A binder for this site has to cover a largely greasy patch of beta strands while accommodating the polar side chains and exposed backbone around it. The target is a cupin domain-containing protein from Paraburkholderia atlantica, annotated as an (S)-ureidoglycine aminohydrolase, and the binder is a helical miniprotein of 83 residues. All structures and binding effects here are computed predictions and may be mistaken.

Target sequence: MKVQQIKQSIALQGLEDWSTAGLARTPEIRVSEPGIYRRSVRQSEVMHFLSGRGRFTPDGEDAIHFTGGDTLFFEAHTEGTWEVEETMRKVYVIF

Starting binder: NELKKEFFNLAEKGIEELKKRGEKEAVKDLEEILKKAKEKFKEGKTKEALKFVIKKRAKMPPSSVLGQEVFLKLIFTLAGMIQ

Backbone model:
Amino acid sequence: MKVQQIKQSIALQGLEDWSTAGLARTPEIRVSEPGIYRRSVRQSEVMHFLSGRGRFTPDGEDAIHFTGGDTLFFEAHTEGTWEVEETMRKVYVIF
Amino acid sequence: NELKKEFFNLAEKGIEELKKRGEKEAVKDLEEILKKAKEKFKEGKTKEALKFVIKKRAKMPPSSVLGQEVFLKLIFTLAGMIQ
């Protein structure tokens, strides 16, 4: 299983709440407009969607549909296609 | 070391707040996370601690908003430690 998802119907607060929650490092934010994007994730990655809607289809696997509030966990060497339907804003850490 | 200190501070504050809200299952999970993390940090296996928190959060009801927030922040702190 290359990608795990945690569904959460309510997205966490924005960056200011994130930074005041005791994190020593503010996670990076990425914004992606609607579109189809090929993605190769060589390292492990965790991301949390602040807003947006779409799907990520790992190569050879079923599509994973996401919305704001969801968290995705990628194992190293995950390849797939993003289909962004609504501008997505996410915080992420590559590790 | 700063991220490790923040991890424990966040976890300890999370236990306190979750107890105030009566979130007994989340408190038990967080106490297990603290034990697991301390063990794994000594072994240099922070990624195993991260996977443990991910597993616990995945089973948490979405309606446990505070628990979901605390565990998510712990996950990102652990990921930053591995980075």

The starting design is the first lead. Its helix 4 lays Leu72 and Phe76 against target Trp18, His48 and their neighbours, helix 3 reaches target Ile6, Phe73 and Phe95, and helix 1 touches a target loop at Ala24.

Bearing p.Leu10Thr/p.Ile54Asn, the binder is predicted to bind less strongly than the current lead. In helix 1, Leu10 only grazes target Ala21, and threonine makes no lasting contact. In helix 3, Asn54 trades isoleucine's contact with target Phe73 for a hydrogen bond to target Gln4. An amide may be a poor replacement for hydrocarbon beside that ring, though either substitution could be responsible.

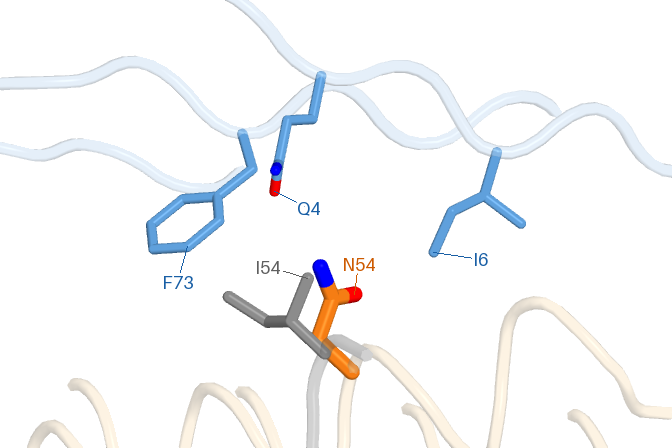
Binder p.Ile54Asn with target Gln4, Ile6 and Phe73, showing the old side chain in gray, the new one in orange and target residues in blue. Each close-up shows one of several predicted models, with close polar atoms joined by dashes; the description keeps to bonds found in a majority of the models.

With p.Glu69Leu in place, the binder is expected to outperform the current lead, and this mutant replaces it. Both side chains at this helix 4 position rest against target Leu12, a plausible partner for leucine. Binder Lys47 and Lys51 also gain salt bridges to target Glu75, so the benefit need not be local.

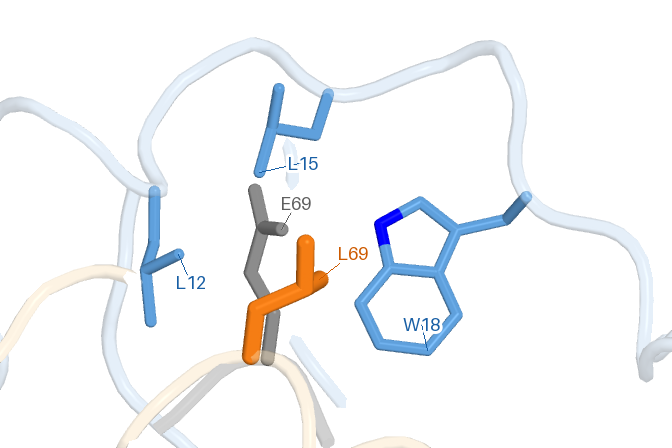
Binder p.Glu69Leu with target Leu12, Leu15 and Trp18.

The predicted interface of p.Glu2Gln/p.Gln83His is far worse than that of the current lead. Binder position 2 has no steady contact either way. At the binder's C terminus, Gln83 hydrogen-bonds to target Arg25 and lies against target Phe95, whereas histidine merely brushes target Val93 and Ile94. Losing the flexible amide is the likelier cause, but it is not tested alone.

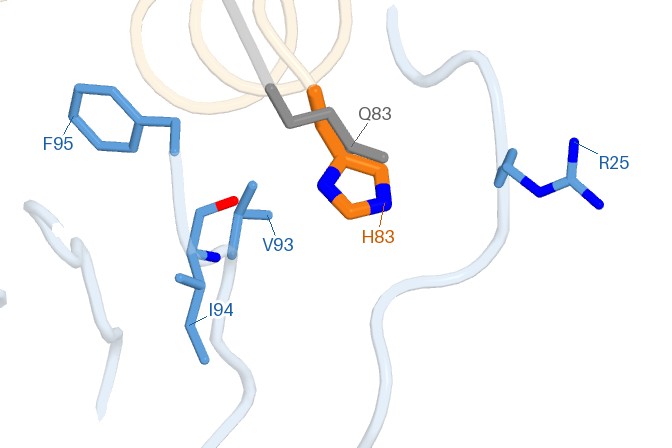
Binder p.Gln83His with target Arg25, Val93, Ile94 and Phe95.

For predicted binding, p.Gln68His/p.Gly80Leu is beneficial, and both helix 4 substitutions enter the current lead. His68 gives up glutamine's hydrogen bond to target Gln8 but still touches it, adding contact with target Leu12 and a hydrogen bond to the backbone of target Gly69. Where Gly80 hardly reaches target Val93, leucine covers target Arg25, Pro27 and Val93, and its backbone hydrogen-bonds to that arginine. Leucine also suits a helix better than glycine does, though the credit belongs to the pair.

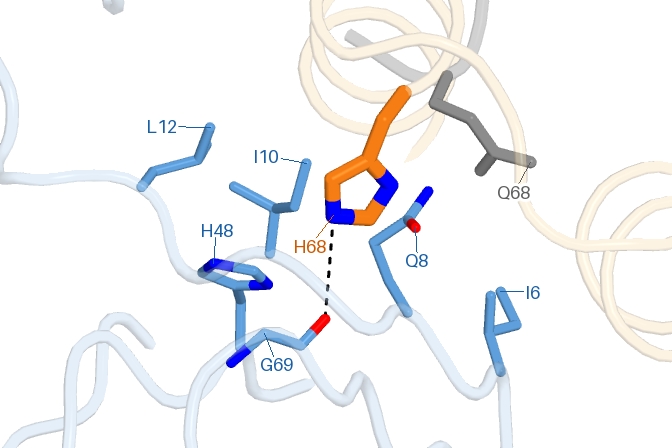
Binder p.Gln68His with target Ile6, Gln8, Ile10, Leu12, His48 and Gly69.

Carrying p.Arg57Leu/p.Phe76Met, the binder is modelled as binding more weakly. Leu57 in helix 3 keeps arginine's contact with target Ile6. Met76 retains target Trp18, Pro27, Met47 and His48, but loses the ring's contacts with target Val46, Val91, Tyr92 and Val93. A slender chain probably underfills this pocket, although the arginine's removal may also count.

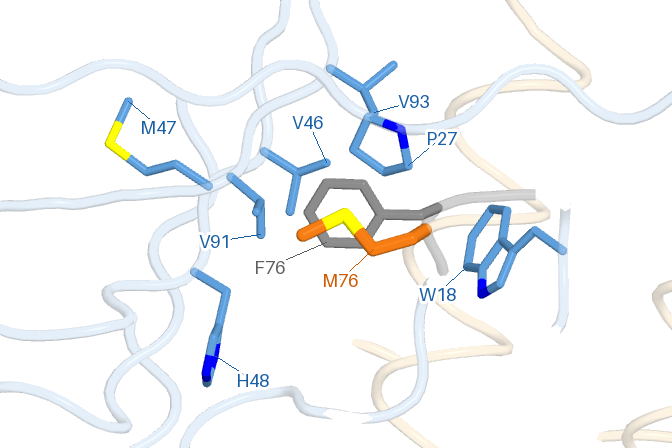
Binder p.Phe76Met with target Trp18, Pro27, Val46, Met47, His48, Val91 and Val93.

With p.Lys47Gln/p.Lys73Thr, the binder is predicted to underperform the current lead. Gln47 in helix 3 preserves the hydrogen bond to target Ser44 and the contact with target Phe95, and Thr73 in helix 4 still meets target Trp18. These contacts leave the decline unexplained, though the mutant sheds two positive charges and places a beta-branched residue in a helix.

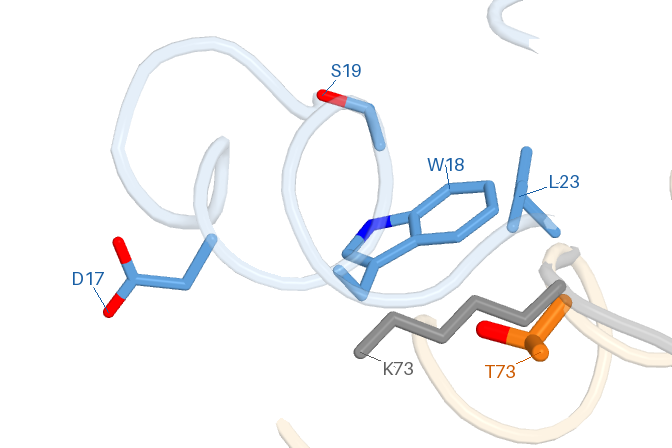
Binder p.Lys73Thr with target Asp17, Trp18, Ser19 and Leu23.

The computed interface of p.Ile54Val is about as good as that of the current lead, which stays. Valine reaches target Gln4 and Phe73 just as isoleucine does, suggesting that a smaller branched hydrocarbon suffices here.

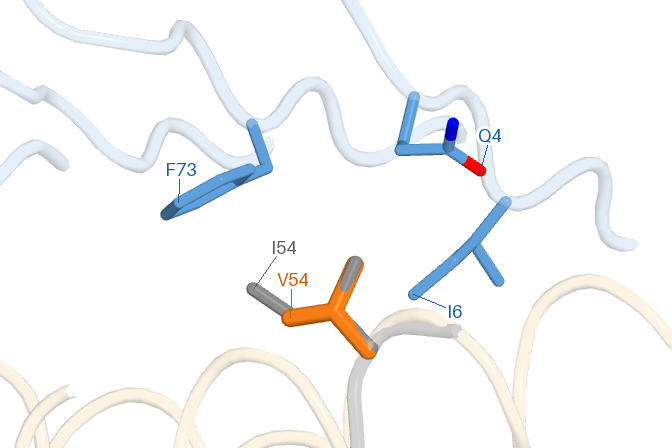
Binder p.Ile54Val with target Gln4, Ile6 and Phe73.

As far as modelled binding goes, p.Ala58Ser/p.Leu72Met is detrimental. Serine in helix 3, like alanine, only skims target Gln5 and Ile6. Met72 keeps target Trp18 and Thr71 but exchanges target Leu12 and His48 for Ile6. Branched leucine may fit this spot better, although the serine cannot be excluded as a cause.

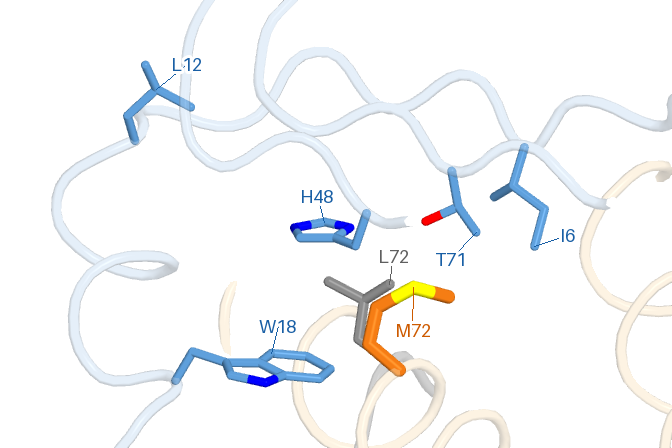
Binder p.Leu72Met with target Ile6, Leu12, Trp18, His48 and Thr71.

Bearing p.Ile82Lys, the binder is expected to hold the target less tightly. Both residues, at the end of helix 4, lie against target Phe95. With that contact preserved, the cost may come from bringing a charge to a nonpolar surface.

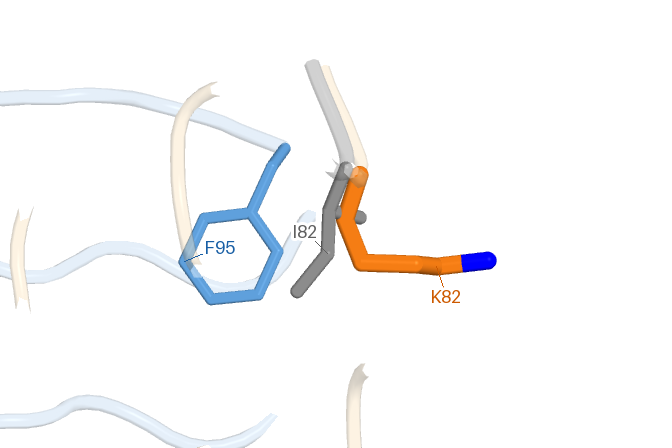
Binder p.Ile82Lys with target Phe95.

With p.Glu2Leu/p.Ser63Gly in place, the binder falls behind the current lead in the prediction. Leu2 gains a contact with target Ala24 that glutamate lacks, and Gly63 keeps serine's backbone hydrogen bond to target Gln8. The contacts do not account for the result, though glycine could loosen the binder loop before helix 4.

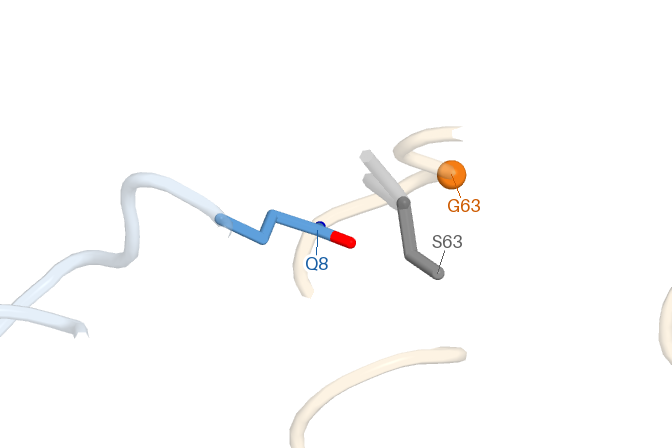
Binder p.Ser63Gly with target Gln8.

The predicted interface of p.Ala58Gln/p.Leu69Glu is better than that of the current lead, and both substitutions are carried forward. Gln58 spans a gap that alanine scarcely reaches across, hydrogen-bonding to target Gln4 and the backbone of target Gln5. Binder position 69, where leucine has by now moved against target Asp17, returns to glutamate and to target Leu12. Since the opposite substitution is favored earlier, the new hydrogen bonds are the more plausible source of the gain, but they are not isolated and helix 1 also gains contacts.

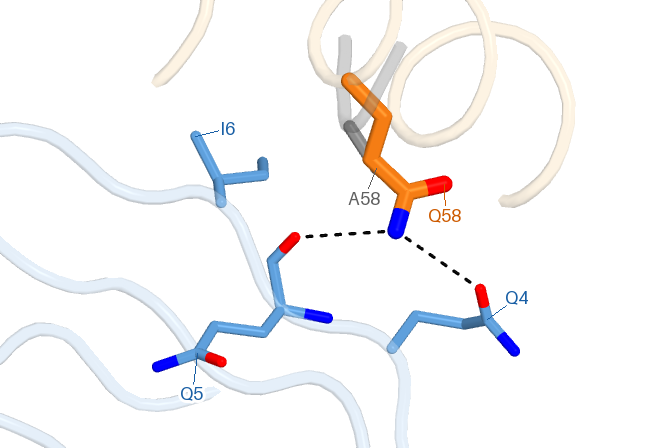
Binder p.Ala58Gln with target Gln4, Gln5 and Ile6.

For computed binding, p.Ile82Gly is neutral, and the current lead is kept. Glycine nearly abandons target Phe95, while helix 3 picks up contacts with target Ile6 and Phe73 that may compensate. This suggests that the earlier lysine adds a liability and that isoleucine itself is dispensable.

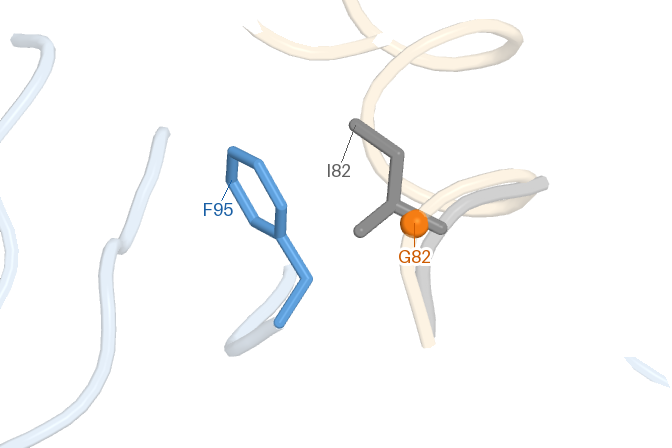
Binder p.Ile82Gly with target Phe95.

Carrying p.Glu6Ala/p.Lys47Leu, the binder has essentially unchanged predicted affinity, and neither substitution is adopted. Ala6 in helix 1 loses glutamate's contact with target Thr20. Leu47 cannot make lysine's hydrogen bond to target Ser44 and only grazes target Phe73 and Phe95. Both lost interactions appear expendable, unless opposing effects cancel.

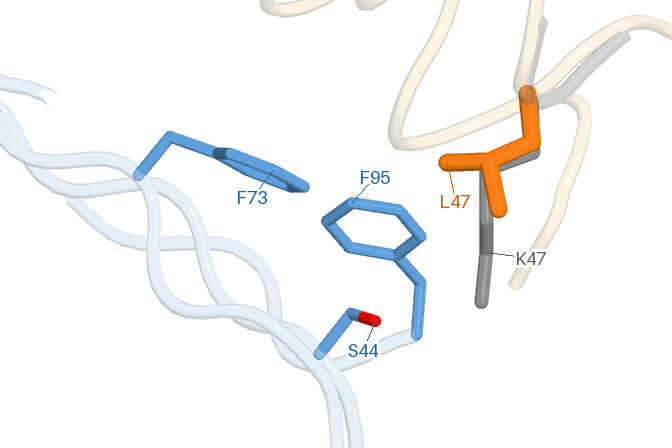
Binder p.Lys47Leu with target Ser44, Phe73 and Phe95.

With p.Glu69Asp in place, the binder is expected to match the current lead, which is retained. The shorter acid still touches target Leu12, so glutamate's full length seems unnecessary.

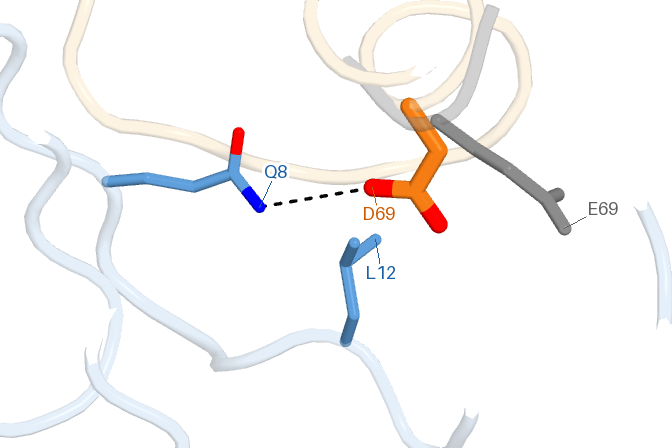
Binder p.Glu69Asp with target Gln8 and Leu12.

The modelled interface of p.Leu72Lys is worse than that of the current lead. Lysine keeps target His48 but leaves target Leu12 and Thr71 for Ser19, and the whole binder shifts, with helix 1 losing target Thr20 and Leu23. Like methionine, this unbranched chain fails to hold target Leu12, and its charge is probably costly to bury.

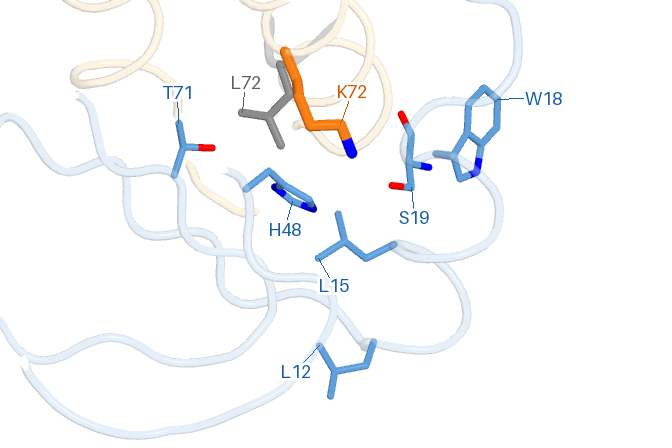
Binder p.Leu72Lys with target Leu12, Leu15, Trp18, Ser19, His48 and Thr71.

As far as predicted binding goes, p.Glu2Tyr is detrimental. Glu2 rests against target Leu23 in the current lead, whereas tyrosine finds no steady partner, and binder Leu3 and Glu6 also lose contacts with that target loop. The substitution seems to unsettle the placement of helix 1.

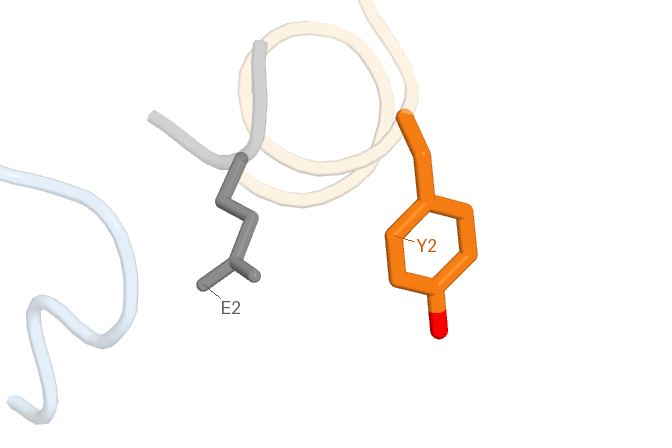
Binder p.Glu2Tyr, with the old binder laid onto the new pose and no target residue near enough to draw.

The best design overall is the lead obtained with p.Ala58Gln/p.Leu69Glu. Its net difference from the start is p.Ala58Gln/p.Gln68His/p.Gly80Leu, and its interface is confidently modelled and predicted to be far better.

Final binder: NELKKEFFNLAEKGIEELKKRGEKEAVKDLEEILKKAKEKFKEGKTKEALKFVIKKRQKMPPSSVLGHEVFLKLIFTLALMIQ

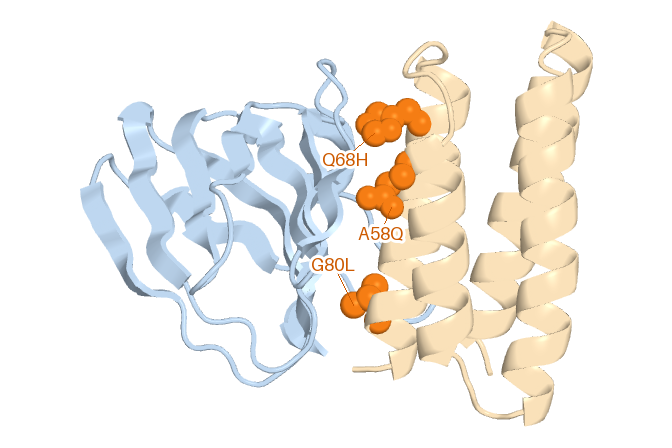
The whole final complex, with the target in pale blue, the binder in pale orange and side chains that differ from the start as orange spheres.

The predictions favor a nonpolar core on binder helix 4: an aromatic ring at 76 in the pocket around target Trp18, Val46 and Val93, and leucine at 72 against target Leu12 and His48. Histidine at binder 68 and leucine at 80 are favored together, extending the contact on either side. A branched hydrocarbon at binder 54 suits target Phe73. At the rim, glutamines at binder 58 and 83 hydrogen-bond to the target backbone at Gln5 and Ile94, although most of these preferences rest on paired substitutions.

Binder positions 6, 47 and 69 appear more forgiving, and 82 can do without a side chain. The clearest things to avoid, each tested alone, are lysine at binder 72 or 82 and tyrosine at 2. With less certainty, the predictions also disfavor methionine at binder 72 or 76, asparagine at 54 and histidine at 83.